# Shaping an antibody against an archaeal DUF4382 protein

How does an antibody hold a surface where prolines and other nonpolar residues lie beside charged groups and exposed backbone? It must cover the greasy parts closely while offering partners to the polar groups it takes out of water. That is the problem at this site on an archaeal DUF4382 domain-containing protein.

Target sequence: MRPENVTLTSLVMNISSVRVHRTGALNLTGEWITLNDTPRTLDIFQLNSITQLSSRSLPEGTINVVRIDVASVTANGSVNLIVPPGHLQAEPNAQVIGGMTTSIVVMPHVVCTGNGKFLLTPDLTASSMTSKD

Starting antibody Fv: VH: DVQLQESGPSLVKPSQTLSLTCSVTGDSITSDGWSWIRKFPGNRLEYMGFVSYDGVTEYNPSLKSRISITRDTSKNQYYLDLNSVTTEDTATYYCANFNLRYWGQGTLVTVSA VL: DIVLTQSPATLSVTPGNSVSLSCRASQSISNRLHWYQQKSHESPRLLIKYASTLYSGIPSRFSGSGSGTDFTLSINSVETEDFGMYFCQQSEMLPFTFGGGTKLEIK

The predicted pose of the binder on its target:
């Protein structure tokens, strides 16, 4: 049995929350901030453009971690994927600057197991940009 | 910061079971997946397998009849058992998180009569 | 299993010069190739993930390129702390596999 003979046509993620870790300018060890804890369901293969997961005003500082907590991931309508840590994560080190909008765009990665199973790696690829409000 | 440390015997006799412990500090083992990797003499690295945050395991097929990865969430530890070892299992064994960002220091296990 | 072949096996360089290390996969692994450094008496350290993404805290003199079967790690202006072993690792399929390594040493 070979997983490379299986074509992925859908990848449905049930997201339970989006959180960020922020470090401030003064004597902060950092804090986790929940951007959104309303469950969302997205089919990654049905997105035509960047889809916004969350947006929130934050104090100035550095976003050093973005974490997406995942309740489940299903491929092709029926195959449950393993998400080994139970979340996806990126380390963008993006700056939050007053009067500006910082956008962080993330992308997930799928791995074949070689026995017909799939898993989703916890690493997200991230890019960021800052623009005027 | 997440830290990992391997522990266990440095010498194991052929046909016995090699048993190692990875102690994790700085985060709960239920917050990540956890791997075992070994490095043979001559610098060849081999991925052995992982256990997920909720206890699901996947093993390298070359080892699947001999390997077991388990965990104890109350001790924040996970374990490697490798059965029926031979001298070919002599290697430095590393624990690491699933995506191989955080590694233990490694422990040399020699299989010798 | 996917075989990763690294070349050269040993690369001698004078500090300040630039080098490139090669990793070739036995089949396409798209961008699922990662680079690690291992210095004497240390654990492996991730440098580059997904062929070209610099890991947090890694100096910008490190960069990666390639897709499919041919991948390159580049070090611009090698520093003395860069000497050691370099491994590529694929995450396209389990079991994950590593290349045989390139030793970077002082010329």
């Amino acid at each position: 049995m070979r997983p490379e003979n299986v074509t992925l046509t859908s990848l449905v993620m049930n997201i339970s929350s989006v959180r960020v870790h922020r470090t401030g300018a003064l004597n902060l060890t950092g804090e986790w901030i929940t951007l959104n804890d309303t469950p969302r369901t997205l089919d990654i293969f049905q997105l035509n453009s960047i889809t916004q997961l969350s947006s929130r005003s934050l104090p100035e500082g550095t976003i050093n971690v973005v974490r997406i907590d995942v309740a489940s991931v299903t491929a092709n309508g029926s195959v449950n994927l393993i998400v080994p840590p139970g979340h996806l994560q990126a380390e963008p080190n993006a700056q939050v600057i007053g009067g500006m909008t910082t956008s962080i765009v993330v992308m997930p990665h799928v791995v074949c197991t070689g026995n017909g199973k799939f898993l989703l790696t916890p690493d997200l690829t991230a890019s960021s940009m800052t623009s005027k409000d | 910061d997440v830290q990992l440390q391997e522990s266990g015997p440095s010498l194991v006799k052929p046909s016995q079971t090699l048993s190692l412990t990875c102690s994790v500090t700085g985060d709960s083992i239920t917050s990540d997946g956890w791997s075992w990797i070994r490095k043979f003499p001559g610098n060849r690295l081999e991925y052995m397998g992982f256990v997920s945050y909720d206890g699901v395991t996947e093993y390298n097929p070359s080892l699947k009849s001999r390997i077991s990865i388990t965990r104890d969430t109350s001790k924040n530890q996970y374990y490697l058992d490798l059965n029926s070892v031979t001298t070919e299992d002599t290697a430095t064994y590393y624990c690491a998180n699933f995506n191989l960002r955080y590694w233990g220091q490694g422990t040399l296990v020699t299989v010798s009569a | 299993d996917i075989v990763l072949t690294q070349s050269p096996a040993t690369l001698s360089v004078t500090p300040g010069n630039s080098v490139s290390l090669s990793c070739r996969a036995s089949q396409s692994i798209s961008n699922r190739l990662h680079w690690y450094q291992q210095k004497s008496h240390e654990s492996p350290r991730l440098l580059i993930k997904y062929a070209s993404t610099l890991y947090s805290g890694i100096p910008s003199r490190f960069s990666g390129s390639g897709s499919g079967t041919d991948f390159t790690l580049s070090i611009n202006s090698v520093e003395t702390e860069d000497f050691g072993m370099y491994f590529c690792q694929q995450s396209e399929m389990l079991p994950f596999t590593f290349g045989g390594g390139t030793k970077l040493e002082i010329k």

All structures and outcomes here are computed from modelled interfaces, and none is measured. Numbering runs sequentially along each chain. Antibody residues are marked heavy-chain or light-chain, and the others belong to the target.

At the outset, the heavy chain covers I82, P84, P85, L119 and P122, while light-chain L94 lies against T113 and L119. Salt bridges reach E91, K117 and D123. Each mutant is built on the current lead, initially this starting design, and compared with it.

## Heavy-chain S52N + F98W

Heavy-chain S52 in CDR-H2 rests on P84, and heavy-chain F98 in CDR-H3 covers P84, L119 and P122. What happens if both grow, to asparagine and tryptophan?

The mutant ranks lower, and the model cannot place it reliably. Crowding around P84 is plausible, but either mutation could be responsible.

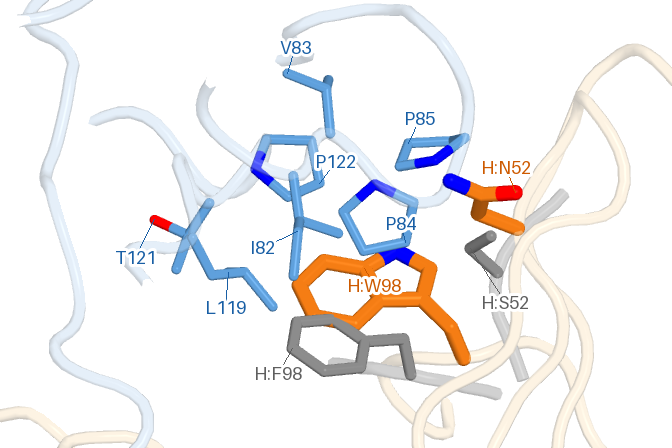
Heavy-chain S52N + F98W near P84, L119 and P122, with old side chains gray, new ones orange and target residues blue. These views use one predicted model apiece and draw its polar contacts as dashes; the discussion ignores those that don't recur across predictions.

## Heavy-chain G33I + light-chain L94I

Heavy-chain G33 in CDR-H1 makes a backbone hydrogen bond with P84. Light-chain L94 in CDR-L3 makes one with C112 and touches T113 and L119. How does isoleucine fare in both places?

The ranking is about the same, so the lead stays. The antibody shifts: heavy-chain I33 meets L119, light-chain I94 meets V111 and T113, and heavy-chain Y53 reaches V83. Heavy-chain F50 loses I82 and P84, and heavy-chain S52 loses P84. Gains and losses seem to cancel.

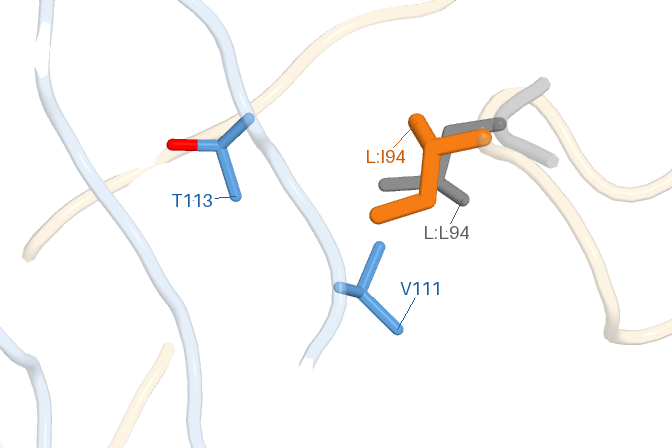
Light-chain L94I beside V111 and T113, with the old binder laid onto the new pose.

## Light-chain R32W

In CDR-L1, light-chain R32 only grazes H109 and V110. What does a broad aromatic ring do here?

Predicted affinity is essentially unchanged, and the mutation is left behind. The tryptophan settles against H109, but that contact apparently offers little net advantage in this design.

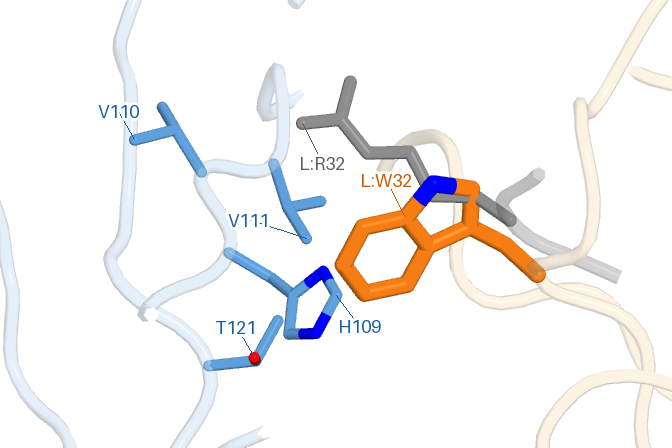
Light-chain R32W near H109, V110, V111 and T121.

## Heavy-chain Y53N + light-chain Y50H

Heavy-chain Y53 in CDR-H2 bonds to P84 backbone to backbone and covers P84, P85 and G86. Light-chain Y50 in CDR-L2 leans on D123. What follows when both tyrosines give way to smaller polar residues?

This mutant ranks about level with the lead and is not kept. The asparagine retains the backbone bond and both prolines but loses G86. The histidine still touches D123, which gains a salt bridge from light-chain K49. Neither tyrosine appears indispensable.

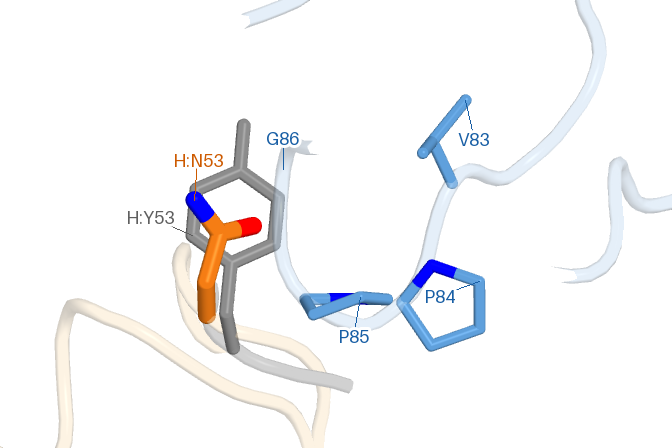
Heavy-chain Y53N beside V83, P84, P85 and G86.

## Light-chain M93Y

Light-chain M93 in CDR-L3 brushes E4, V111, C112 and G114. How does tyrosine compare?

It is predicted to bind about equally well, and methionine stays. The ring only skims V111, suggesting that this position is too peripheral for extra bulk to matter.

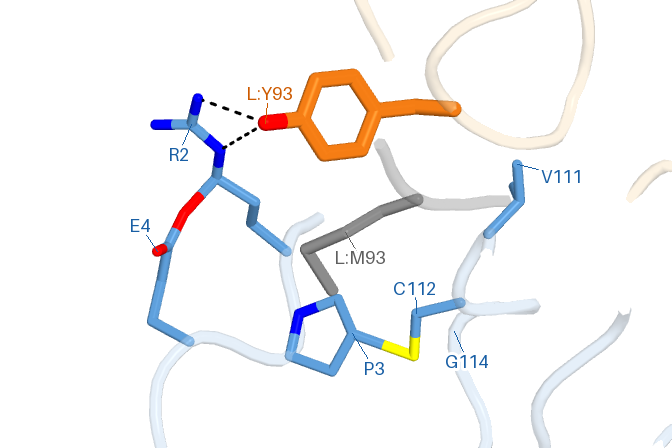
Light-chain M93Y near E4, V111, C112 and G114.

## Heavy-chain S52L

Heavy-chain S52 sits against the nonpolar ring of P84. Would leucine suit that neighbour?

The mutant is predicted to bind worse, with no dependable pose. Since this mutation stands alone, the cost belongs to this position. Leucine matches proline chemically, but probably needs more room than there is.

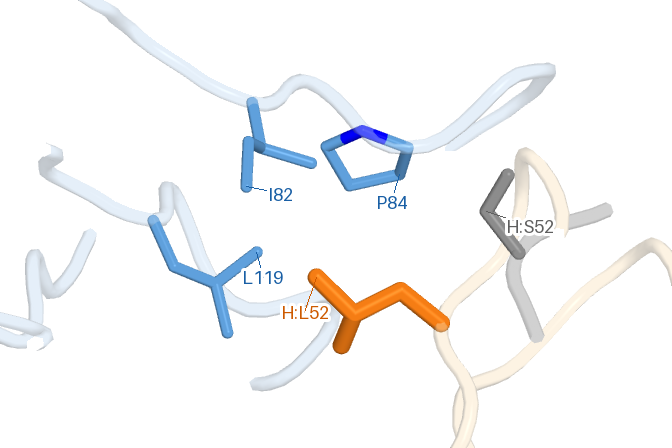
Heavy-chain S52L near I82, P84 and L119.

## Heavy-chain F98P + light-chain K49S

Heavy-chain F98 spans P84, L119 and P122, while light-chain K49, a framework residue, pairs with E91. What do proline and serine make of these roles?

Predicted affinity decreases sharply, and no convincing complex emerges. Proline removes the aromatic surface and may distort CDR-H3, while serine cannot form the salt bridge. Their separate costs are unknown.

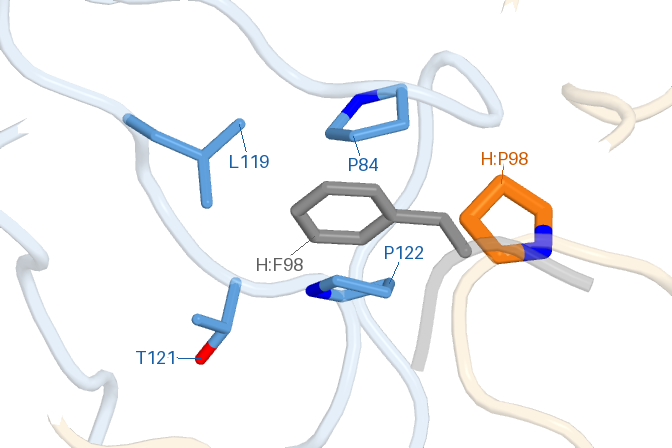
Heavy-chain F98P near P84, L119, T121 and P122.

## Light-chain S56T

Light-chain S56 in CDR-L2 has no lasting contact with the target. What does threonine's extra methyl group change?

The ranking holds steady, and serine remains. Threonine also fails to engage the target, which probably explains the indifference.

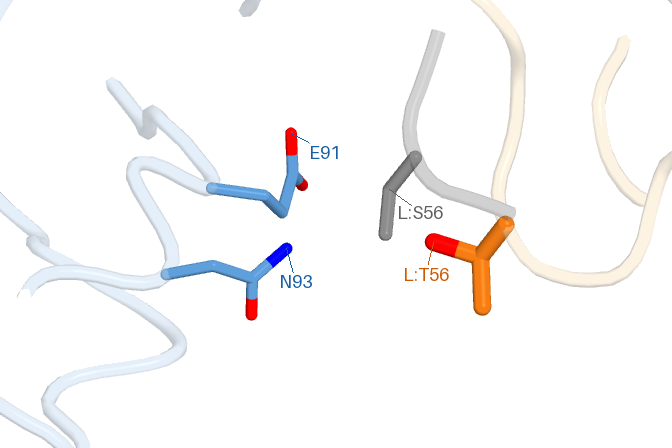
Light-chain S56T with E91 and N93 of the target.

## Heavy-chain N99T + light-chain Y50R

Heavy-chain N99 in CDR-H3 touches P122 and hydrogen-bonds to D123, the aspartate that light-chain Y50 leans on. How does the site respond to threonine and arginine?

The mutant is predicted to bind more tightly and becomes the current lead. Threonine keeps P122 but gives up the hydrogen bond. Arginine lies against D123 and forms a salt bridge with it, and light-chain K49 bridges to it too. Positive charge around this carboxylate is an appealing explanation, although neither mutation is tested alone.

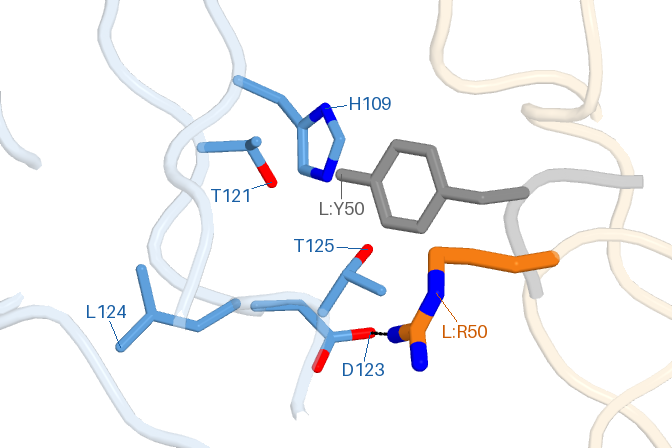
Light-chain Y50R near H109, T121, D123 and T125.

## Light-chain R32G + M93Q

In the new lead, light-chain R32 presses against H109 and hydrogen-bonds to it, while light-chain M93 touches M1. What comes of substituting glycine and glutamine?

Predicted affinity hardly moves, and the lead is retained. Glycine makes no stable contact, glutamine just brushes C112, and light-chain R50 loses its salt bridge to D123. The contacts do not explain why these losses cost so little, and they caution against crediting that bridge alone for the previous gain.

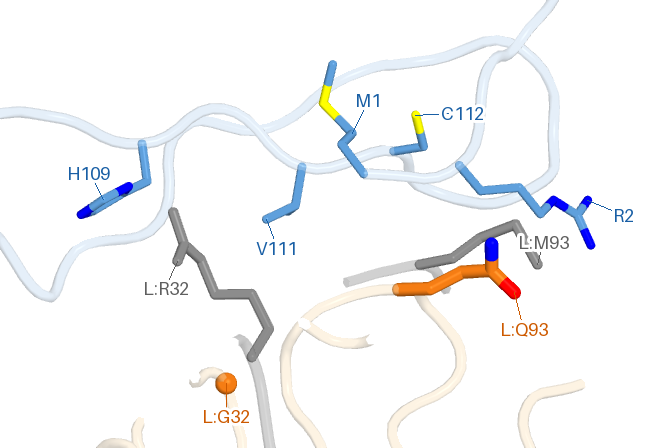
Light-chain R32G + M93Q near M1, H109, V111 and C112.

## Heavy-chain Y53H + E58D

Heavy-chain Y53 covers P84 through G86. Also in CDR-H2, heavy-chain E58 touches I82 and pairs with K117. What is the effect of a smaller ring and a shorter acid?

This mutant ranks higher, and both mutations are carried forward. Histidine preserves the tyrosine's contacts, including the backbone bond. Aspartate switches partners, resting on T113 and hydrogen-bonding to T113 and N115. Nearby, heavy-chain T57 and Y59 gain backbone-mediated hydrogen bonds to K117 and N115 respectively, and heavy-chain P61 meets G114. The shorter acid may let the two surfaces close together, though histidine could share the credit.

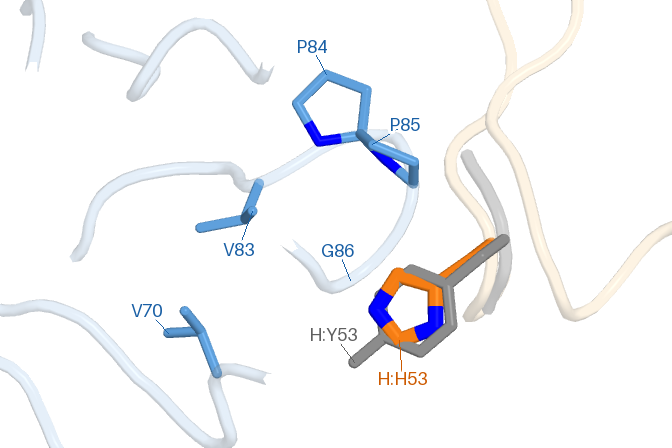
Heavy-chain Y53H beside V83, P84, P85 and G86.

## Heavy-chain D58F + light-chain R50I

Heavy-chain D58 bonds to T113 and N115, and light-chain R50 pairs with D123 in this lead. How do nonpolar replacements behave?

The mutant is predicted to bind more weakly. Phenylalanine finds no steady partner, and the contacts of heavy-chain T57, Y59 and P61 disappear. Isoleucine touches D123 but cannot balance its charge. Lost polar pairing at either site could account for the decline.

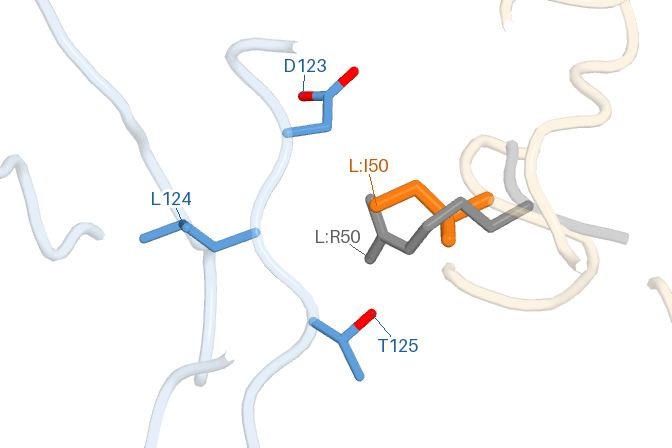
Light-chain R50I beside D123, L124 and T125.

## Heavy-chain D32V + D58S

Heavy-chain D32 in CDR-H1 only skims P84 and P85, whereas heavy-chain D58 engages T113 and N115. What if these acids become valine and serine?

The mutant ranks far lower, and its placement is uncertain. Serine may fail to sustain the hydrogen bonds, or valine may disturb CDR-H1. The pair leaves this unresolved.

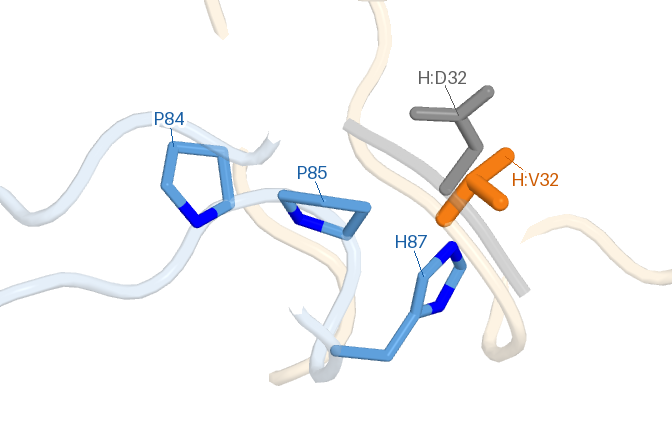
Heavy-chain D32V near P84, P85 and H87.

## Heavy-chain S52R

Heavy-chain S52 still rests on P84. How does a long, flexible, charged side chain fare there?

It is predicted to bind much worse, and the model settles on no trustworthy arrangement. As with leucine, lack of space is the likely trouble, perhaps compounded by burying a charge.

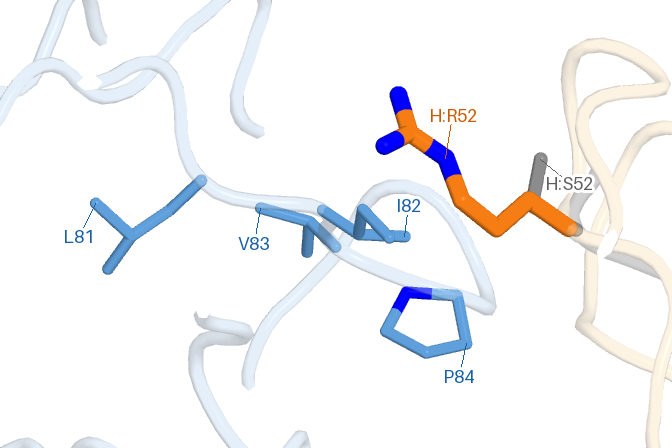
Heavy-chain S52R near L81, I82, V83 and P84, with the mutant laid onto the earlier design's pose.

## Heavy-chain D32W

Heavy-chain D32 makes only glancing contact with P84 and P85. What does tryptophan bring?

Predicted affinity decreases. The ring does reach H87, so the new contact does not explain the result. With valine also appearing in a poorer mutant, aspartate may be helping through its charge or by supporting the loop's shape.

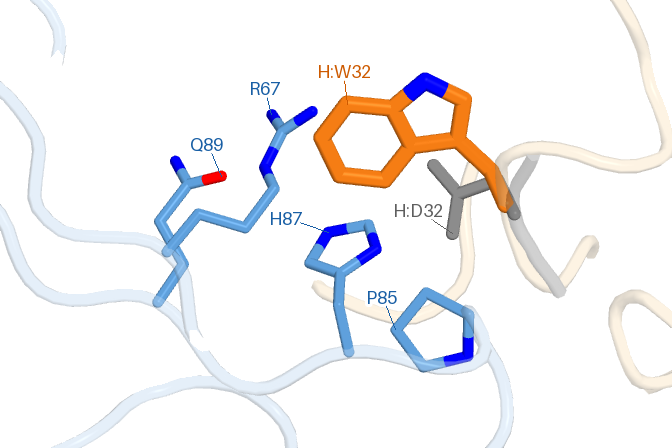
Heavy-chain D32W near R67, P85, H87 and Q89.

## Light-chain R32W

Light-chain R32 lies against H109 and hydrogen-bonds to it. What does tryptophan do in the present lead?

The mutant is predicted to bind better and takes over as the current lead. Tryptophan keeps both interactions with H109 and extends across D123 and T125. The same mutation was neutral in the starting design, so its value depends on the intervening changes. Replacing nearby light-chain Y50 with arginine may have made room for the ring.

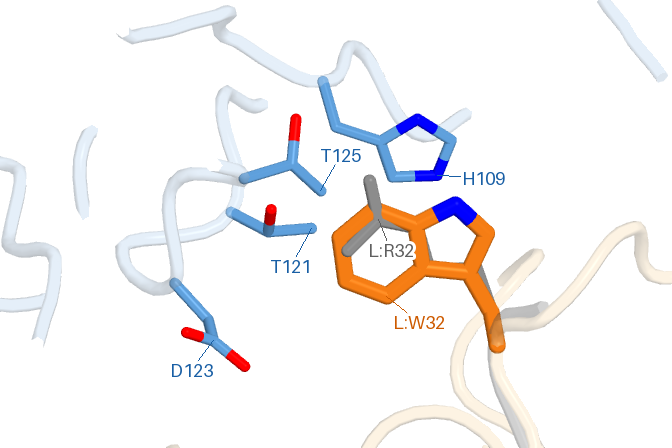
Light-chain R32W near H109, T121, D123 and T125.

## Heavy-chain S52V + light-chain R50V

Heavy-chain S52 touches P84, and light-chain R50 forms a salt bridge with D123. How does compact, branched valine serve in both places?

The mutant ranks lower, so the lead stands. Heavy-chain V52 merely grazes L81 and P84, and light-chain V50 touches D123 and T125 without a salt bridge. The antibody shifts, gaining contacts with G114, K117 and T121, but heavy-chain D32 loses P85, heavy-chain F50 loses I82, and heavy-chain G33 loses its backbone bond to P84. Crowding near P84 would fit the earlier results, although the missing charge may also matter.

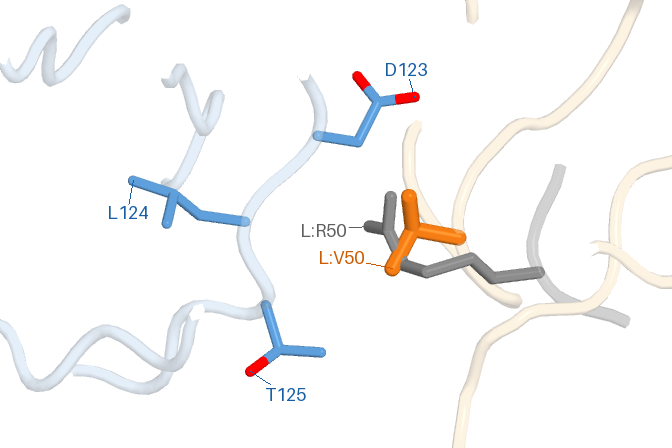
Light-chain R50V beside D123, L124 and T125.

## The resulting design

The best design carries heavy-chain Y53H + E58D + N99T and light-chain R32W + Y50R. It ranks far higher than the start, with moderate confidence in its modelled interface.

Final sequence: VH: DVQLQESGPSLVKPSQTLSLTCSVTGDSITSDGWSWIRKFPGNRLEYMGFVSHDGVTDYNPSLKSRISITRDTSKNQYYLDLNSVTTEDTATYYCANFTLRYWGQGTLVTVSA VL: DIVLTQSPATLSVTPGNSVSLSCRASQSISNWLHWYQQKSHESPRLLIKRASTLYSGIPSRFSGSGSGTDFTLSINSVETEDFGMYFCQQSEMLPFTFGGGTKLEIK

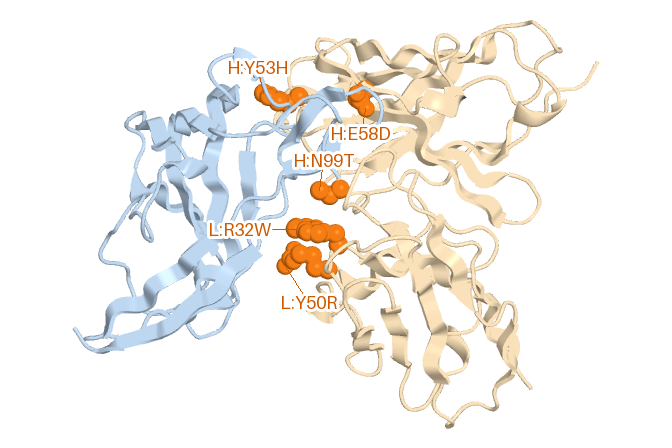
The whole final complex, with the target pale blue, the binder pale orange and side chains that differ from the start as orange spheres.

## What does this target want?

The predictions favor a close fit around P84. Heavy-chain F50 and F98 supply aromatic surfaces for the patch formed by I82, P84, L119 and P122, while heavy-chain G33 and H53 bond to the backbone of P84. Heavy-chain position 52 is best kept small, as serine.

Along T113 to K117, the favored arrangement is a short acid at heavy-chain 58 with backbone hydrogen bonds on either side, plus light-chain L94 against T113 and L119. Around D123, it is positive charge from heavy-chain R101 and light-chain R50, with heavy-chain T99 on neighbouring P122. In that setting, tryptophan at light-chain 32 covers H109, D123 and T125. Light-chain K49 pairs with E91.

The predictions argue against enlarging heavy-chain S52 or replacing heavy-chain D32 with a bulky ring. They also discourage replacing heavy-chain F98 or D58, or putting nonpolar residues at light-chain 50, though that evidence comes from paired mutations. The changes tried at light-chain 56 and 93 offer no predicted gain.